Nanobody mutations at the surface of an ACT domain protein

The surface this nanobody covers is a patch of beta strands, bordered by loops and a helix, on an ACT domain-containing protein from Methanocorpusculaceae. It combines exposed hydrophobic side chains with polar ones. Every structure and binding effect described here comes from computation, and none has been measured.

Target sequence: MTEKYIIKQLSIFSENKAGKLAAIAKIFLDTGVSIQAFNIAEANNFGVIRAIVDKPEIAFNEFAKQNYALQYTDVLAIKMKDVPGGLYEVANLLGGLGINIEYAYAFRSGDYGALIVKVTNPREAALKIVEAGIELLPAKDYNF

Starting nanobody sequence: EVQLVESGGGLVQAGGSLRLSCVASGIPIARLALAWYRQPPGNERDWVATIAAAKLKYADSVKGRFTVSRDNAKNTLYLQMNSLEPEDTATYYCWDVFNDIWGQGTLVTVSS

Predicted starting complex, target first:
Amino acid sequence: MTEKYIIKQLSIFSENKAGKLAAIAKIFLDTGVSIQAFNIAEANNFGVIRAIVDKPEIAFNEFAKQNYALQYTDVLAIKMKDVPGGLYEVANLLGGLGINIEYAYAFRSGDYGALIVKVTNPREAALKIVEAGIELLPAKDYNF
Amino acid sequence: EVQLVESGGGLVQAGGSLRLSCVASGIPIARLALAWYRQPPGNERDWVATIAAAKLKYADSVKGRFTVSRDNAKNTLYLQMNSLEPEDTATYYCWDVFNDIWGQGTLVTVSS
């Protein structure tokens, strides 16, 4: 029931060097894979590029072929109103459900926003979110 | 569920060698980006080395003395430490970069 909300994010290890984003973006270009959402997480010696793409398997295989270290990370997309307080409303509701957000990033889509969240147990969290009446966006809107 | 367990720490004389192991469970180690960190007594955690796919990187303080390797059949990451110095005394941790998971650590003490 909740599996339709589980979005496959690519998590790609990257060095902290000039040109790293361009090299990764070129792989998306060369494979014809469209980026739906994107985030860069930095650590002292390296970064993790997080990408939600339309065709994650095609991209994954090409990155692996080129010797990138990467994995899928299961994430959820929560619909939020694209107005002041939209993020607060979602974050407050998730906190009330006891759902710990490990990280999140947001983007706009027309008249609404989407909050991409990584949580400890995404399938359990998806059930709680849906039962609480909070709108989850289906994975098919992102991975197609 | 990724879990990491370090072992192989102990007391060793300066100039000696020691091999640490980090056994992974829950995911094939070949797909992980893994790092070794160490925490000297009373100090912050310092990066030691990283292995991500075919790429290996080492902190300058350990280059030429420490070697990282993987055994995919045993799902184990190794840190071979040679020419040990008292400054290498620390608790050594392995870390899963993608999942932000740390092992519990293994203590290495290098005596003069």

Residues are numbered sequentially along each chain, without an antibody numbering scheme. The target's strands present the hydrophobic F13, F46, V48 and L70 alongside the polar S11, E15 and Q71, while N67, Y68 and A69 lie in a loop. All mutations are in the binder, within its binding loops CDR1, CDR2 and CDR3. Each mutant is made from, and compared with, the parent sequence, meaning the best design so far.

1. Is W95L + F98S expected to increase the binder's affinity for the target? No, a large decrease is expected. In the parent's CDR3, W95 rests against target F46, and F98 spreads over target S11, I12, F13, V48, A69, L70 and Q71. The mutant cannot be placed reliably on the target. Removing both aromatic rings probably strips away much of the hydrophobic contact, though the two effects cannot be separated here.

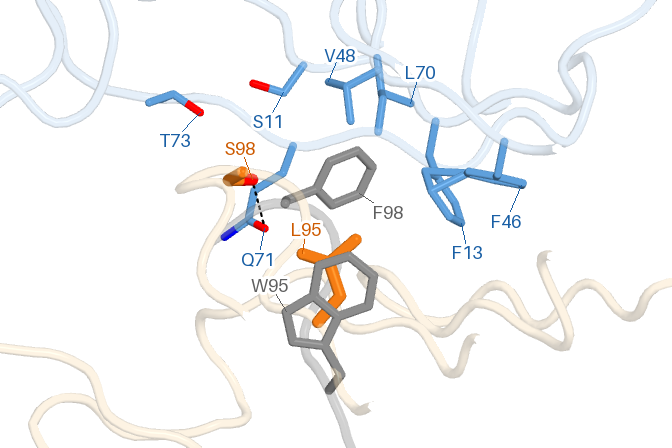
W95L + F98S is shown with old side chains in gray, new ones in orange and target residues, including F13, F46 and L70, in blue. The close-ups each come from a single predicted structure, whose polar contacts are dashed; the discussion ignores those that don't recur across predictions.

2. Would F98M make the binder bind any differently from the parent sequence? Yes, it is predicted to bind more weakly. The CDR3 ring that covers the target strands around F13, V48 and L70 becomes a flexible chain, and no dependable binding arrangement emerges. Methionine is also nonpolar, which suggests that hydrophobicity alone is not enough at this position.

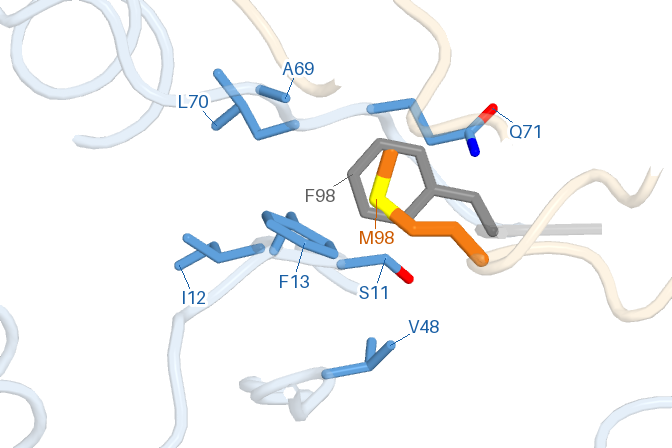
F98M is shown among target residues including F13, V48, A69 and L70.

3. What affinity change is expected for N99F? A large decrease. In CDR3, N99 forms a hydrogen bond with target Q71, whereas the mutant has no well-defined position on the target. A phenyl ring cannot replace that bond, and its bulk may be hard to accommodate beside a polar partner.

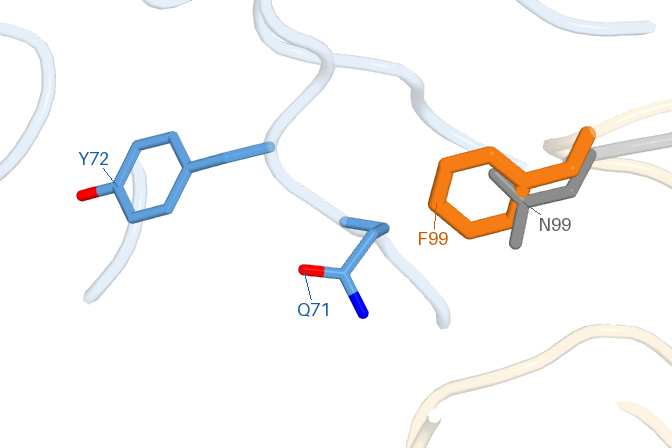
N99F is shown beside target Q71 and Y72.

4. After R31F, how well does the binder bind? Less well than before, by prediction. In CDR1, R31 only grazes target F60 and L70, while F31 makes a backbone hydrogen bond to target Q71. These contacts do not explain the decline, though the new ring shows no sign of packing against the hydrophobic residues nearby.

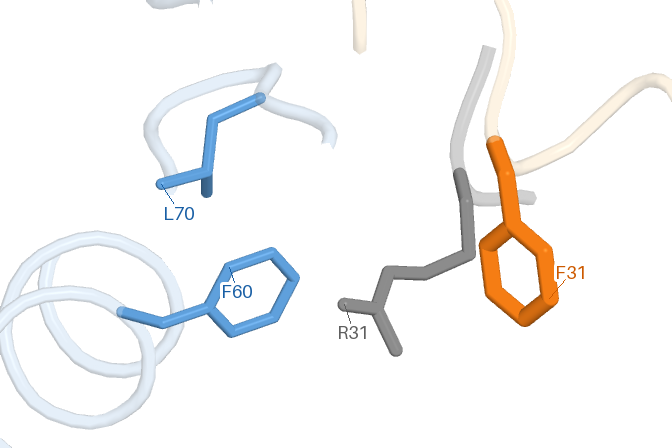
R31F is shown with target F60 and L70.

5. Is L32T + A54Q predicted to improve on the parent sequence? Yes, it is an improvement. In CDR1, position 32 trades a faint contact with target Q71 for an equally faint one with A69. In CDR2, A54 hardly reaches target N67, but the longer Q54 lies against it. That polar pairing is a plausible source of the gain, although neither mutation is tested alone. Both are carried forward.

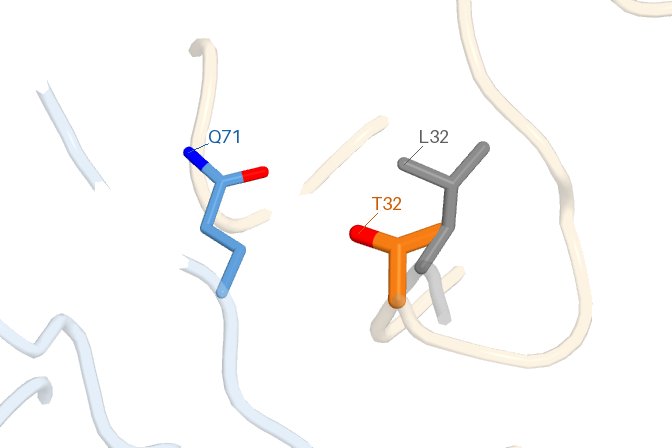
L32T is shown next to target Q71.

6. Is T32D a good or a bad idea for binding? Neither, really: predicted binding holds steady. T32 in CDR1 just brushes target A69, while D32 forms a hydrogen bond with target Q71. The cost of drawing a charged group partly out of water may cancel the value of the bond. The parent sequence keeps T32.

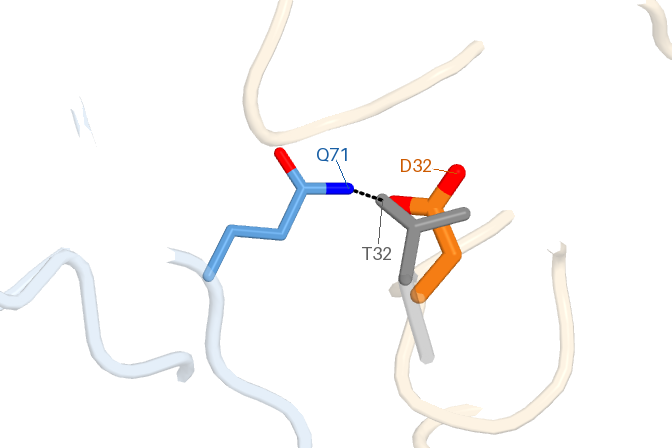
T32D is shown next to target Q71.

7. Is A33F + K57R expected to raise affinity? No, a decrease is expected. In CDR1, A33 touches target F13, and F33 extends to F46 and V48 as well, but binder T50 loses its contact with F13. In CDR2, R57 keeps the lysine's salt bridge to target E15 and adds packing against F46, while coming close to the positively charged target K17. Crowding by the ring, charge repulsion or both may outweigh the added contacts.

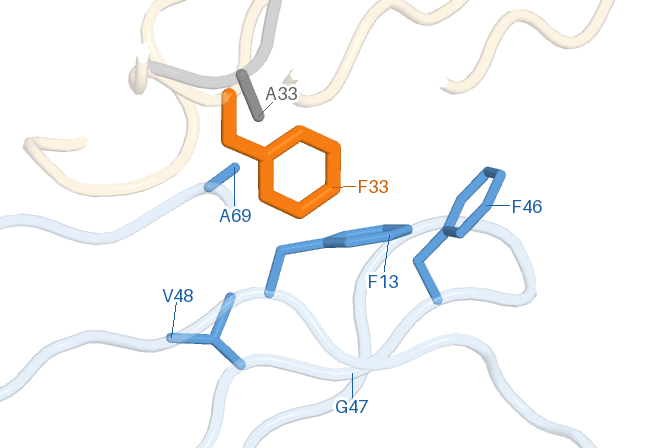
A33F is shown with target residues including F13, F46 and V48.

8. Would T32M + A53T change how the binder holds the target? Yes, the modelled binding is weaker. The light touch of T32 on target A69 disappears, and M32 finds no lasting partner. In CDR2, T53 keeps the alanine's contact with target A69 and adds a hydrogen bond to the backbone of N67. An unengaged methionine or a cramped threonine could be responsible, but the contacts do not settle which.

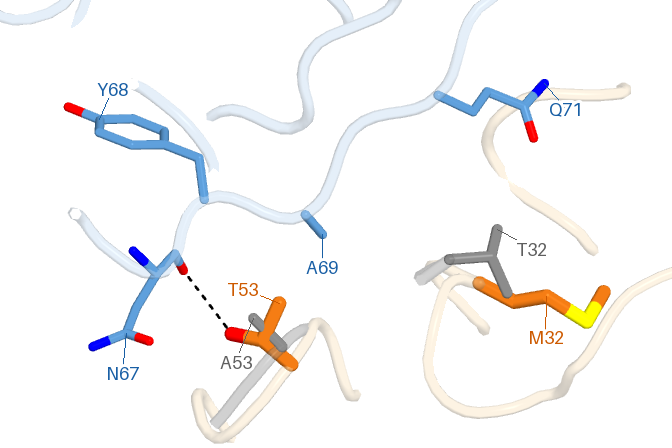
T32M + A53T is shown with target N67, Y68, A69 and Q71.

9. What is the expected affinity change for A53Q? A decrease. Binder A53 sits against target A69, while Q53 lies along N67, Y68 and A69 and forms a hydrogen bond with the backbone of Y68. The richer contacts do not account for the result. One possibility is that fixing a long polar side chain against this loop, and shedding its water, costs more than it returns.

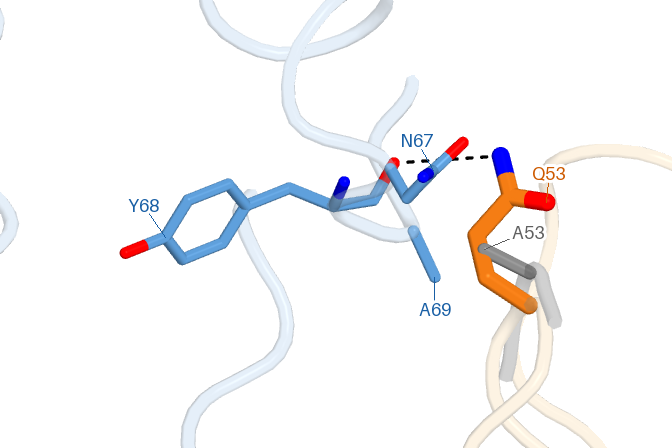
A53Q is shown beside target N67, Y68 and A69.

10. How well does the binder bind after F98I? Better than before, according to the prediction. In CDR3, I98 retains the ring's contacts with target F13, L70 and Q71 and gives up S11, I12, V48 and A69. Elsewhere, binder I27 now packs against target Q71 and binder T32 forms a hydrogen bond with it, while binder T50 loses target F13. Isoleucine is more compact than phenylalanine and less flexible than the methionine tried earlier, so it may hold the hydrophobic patch while letting CDR1 settle closer. F98I joins the parent sequence.

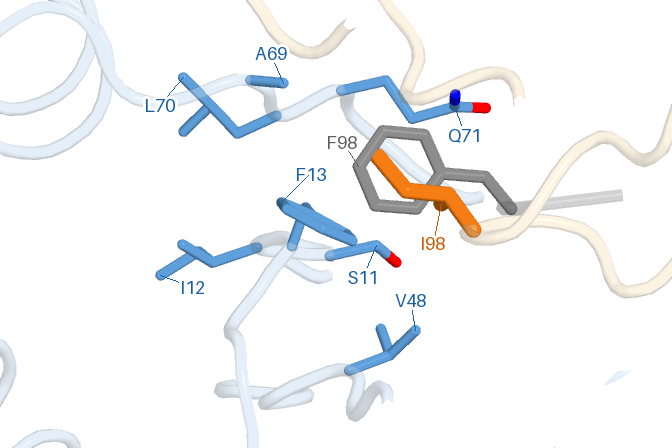
F98I is shown among target residues including F13, V48, L70 and Q71.

11. Is the I98N mutant predicted to be an advance on the parent sequence? No, it is a large step backward. I98 lies against target F13, L70 and Q71, but with N98 no trustworthy complex emerges. The two side chains are broadly similar in size, so the likely problem is a polar amide facing a largely nonpolar surface.

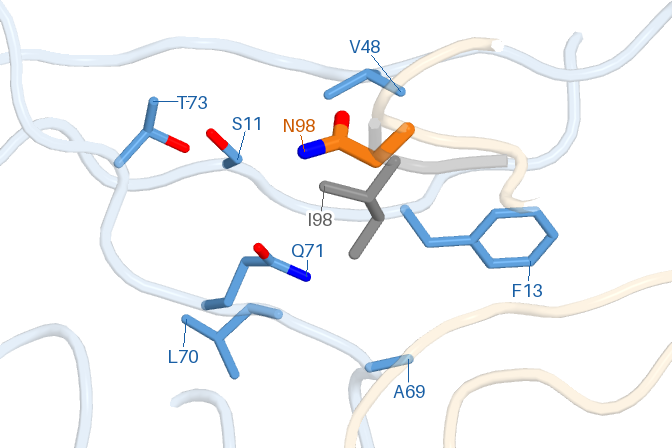
I98N is laid onto the parent's pose, near target F13, L70 and Q71.

12. Is A33L a good or a bad move for binding? A bad one: predicted binding drops sharply. The methyl group of A33 in CDR1 meets target F13, and the leucine mutant has no reliable placement. Together with the mutant containing A33F, this suggests that there is little room here. Size alone does not explain why the leucine mutant fares worse, so its branched shape may matter too.

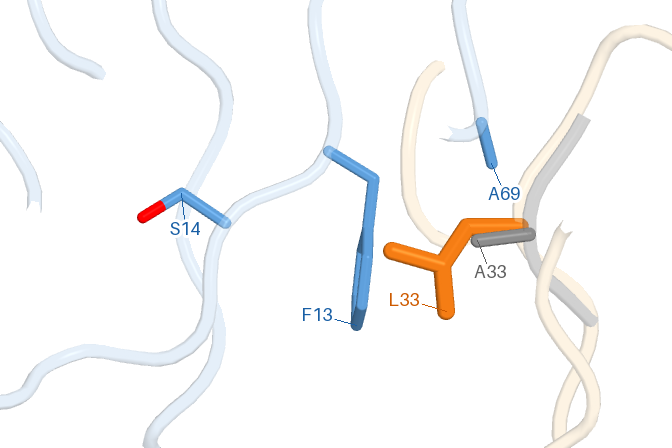
A33L is laid onto the parent's pose, with target F13, S14 and A69.

13. Is A53P + Q54G expected to strengthen binding? No, it is expected to weaken it. In the parent's CDR2, A53 touches target N67 and A69, while Q54 meets N67 through both packing and a backbone hydrogen bond. P53 keeps only A69, and G54 scarcely reaches N67. Binder K57 also loses its salt bridge to target E15, and binder W95 loses target N44. New contacts appear, with binder Y37 hydrogen bonding to target N44 and binder K55 and I98 touching target E15 and S11, respectively. A rigid proline beside a flexible glycine may reshape the loop and shift the binder into a poorer fit.

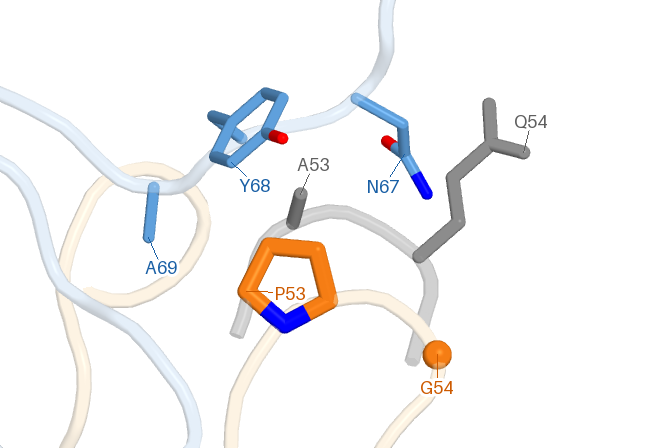
A53P + Q54G is shown beside target N67, Y68 and A69.

14. Would I98G bind any differently from the parent sequence? Yes, it is predicted to bind far more weakly. Glycine has no side chain to offer target F13, L70 and Q71, and the mutant's position on the target becomes uncertain. Lost hydrophobic contact and a looser CDR3 are both likely contributors.

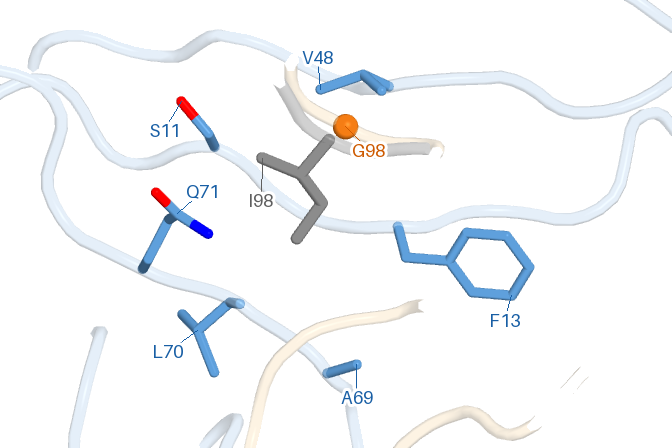
I98G is laid onto the parent's pose, near target F13, V48, L70 and Q71.

15. What change in affinity is expected from V97I? An increase. In CDR3, V97 touches target F13, and the extra carbon of I97 lets it span both F13 and F46. CDR1 contacts shift as well: binder P28 and A30 gain backbone hydrogen bonds to target Q71, and binder R31 settles against target F60. In exchange, target Q71 loses its packing with binder I27 and I98 and its hydrogen bond with T32. Fuller coverage of the aromatic pair and the reseated CDR1 may both help. V97I is carried forward.

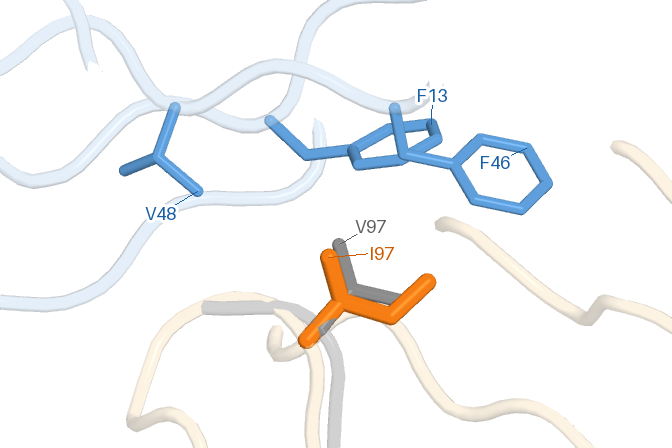
V97I is shown with target F13, F46 and V48.

16. After T50I, how well does the binder bind? Much less well, the prediction says. T50 in CDR2 makes only glancing contact with target F46, yet the mutant yields no convincing complex. So slight a contact does not explain so large a loss. The threonine's smaller size or its hydroxyl may matter to the shape of the binding face.

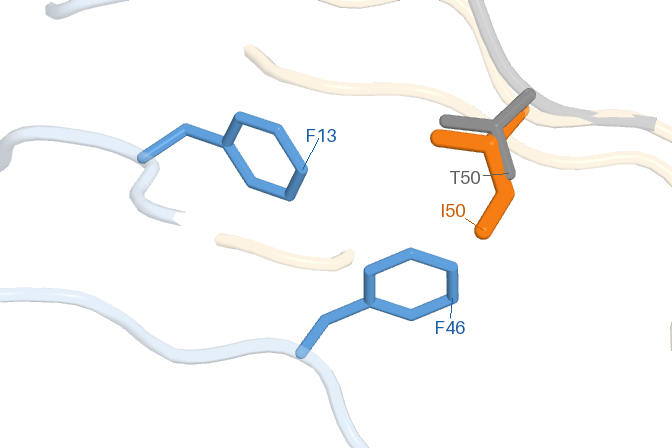
T50I is laid onto the parent's pose, beside target F13 and F46.

17. Is I29V predicted to do better than the parent sequence? No, it is a step backward. I29 in CDR1 skims target Q71, and V29 has no persistent target contact. Binder P28 and A30 lose their backbone hydrogen bonds to Q71, and binder R31 loses its backbone pairing with target L70. Target Q71 returns to bonding with binder T32 and packing against I98. I29 therefore seems to act indirectly, supporting the loop shape that its neighbours need.

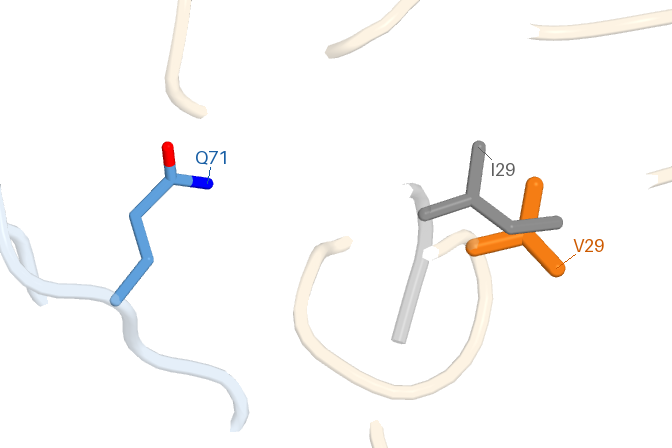
I29V is shown near target Q71.

18. Is R31I + A53Y a good or a bad idea for binding? A bad idea, with a steep fall in predicted affinity. In the parent, R31 lies against target F60, A64 and L70, and I31 keeps only the backbone hydrogen bond with L70. A53 touches target N67 and A69, whereas Y53 keeps only N67. Backbone hydrogen bonds from binder P28 and A30 to target Q71, and from binder Q54 to target N67, disappear, and binder K57 nears the like-charged target K17. Binder T32 and I98 regain contact with Q71, apparently too little to compensate. Other mutations at 31 and 53 are each unfavorable alone, so both may contribute here.

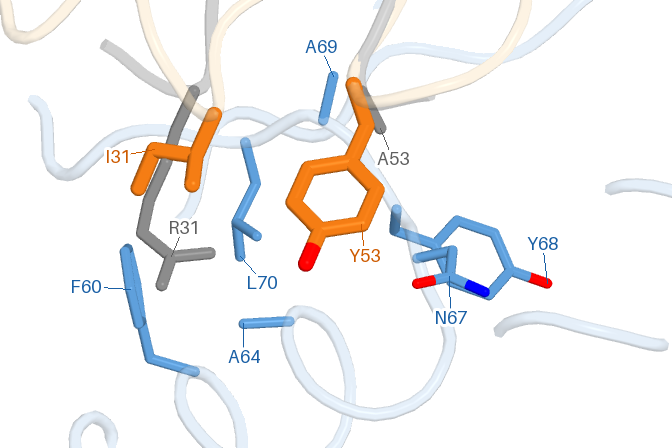
R31I + A53Y is shown with target residues including F60, A64, N67, A69 and L70.

The best design overall is mutant 15, which carries L32T + A54Q + V97I + F98I. It is predicted to bind far better than the starting nanobody, and its interface is modelled with confidence.

Final sequence: EVQLVESGGGLVQAGGSLRLSCVASGIPIARTALAWYRQPPGNERDWVATIAAQKLKYADSVKGRFTVSRDNAKNTLYLQMNSLEPEDTATYYCWDIINDIWGQGTLVTVSS

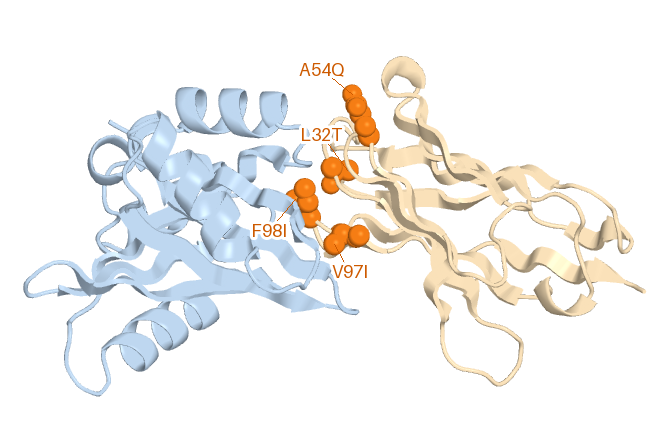
The whole final complex is shown with the target in pale blue, the binder in pale orange and the side chains that differ from the start as orange spheres.

What does this target want from a binder? The predictions favor closely fitting hydrophobic side chains over target F13 and F46, supplied mainly by CDR3. Binder W95 covers target A43, N44 and F46, binder I97 spans the two aromatic rings, and binder I98 meets target S11, F13 and L70. Isoleucine is the best residue tried at both 97 and 98. Small residues complete the fit, with binder A33 and A52 against target F13 and binder A53 against target N67 and A69.

Around that core, the predictions favor polar partners: binder N99 for target Q71, binder Q54 for target N67 and binder K57 for target E15. They also favor keeping binder I29 and R31, in a CDR1 whose backbone bonds to target L70 and Q71 and whose long arginine side chain reaches the target helix.

The changes they disfavor are a polar, flexible or absent side chain at binder position 98, added bulk at 33 or 53, isoleucine at 50 and phenylalanine at 99. Extra contacts alone are a poor guide on this surface, since a larger side chain can touch more of the target and still lower the predicted affinity.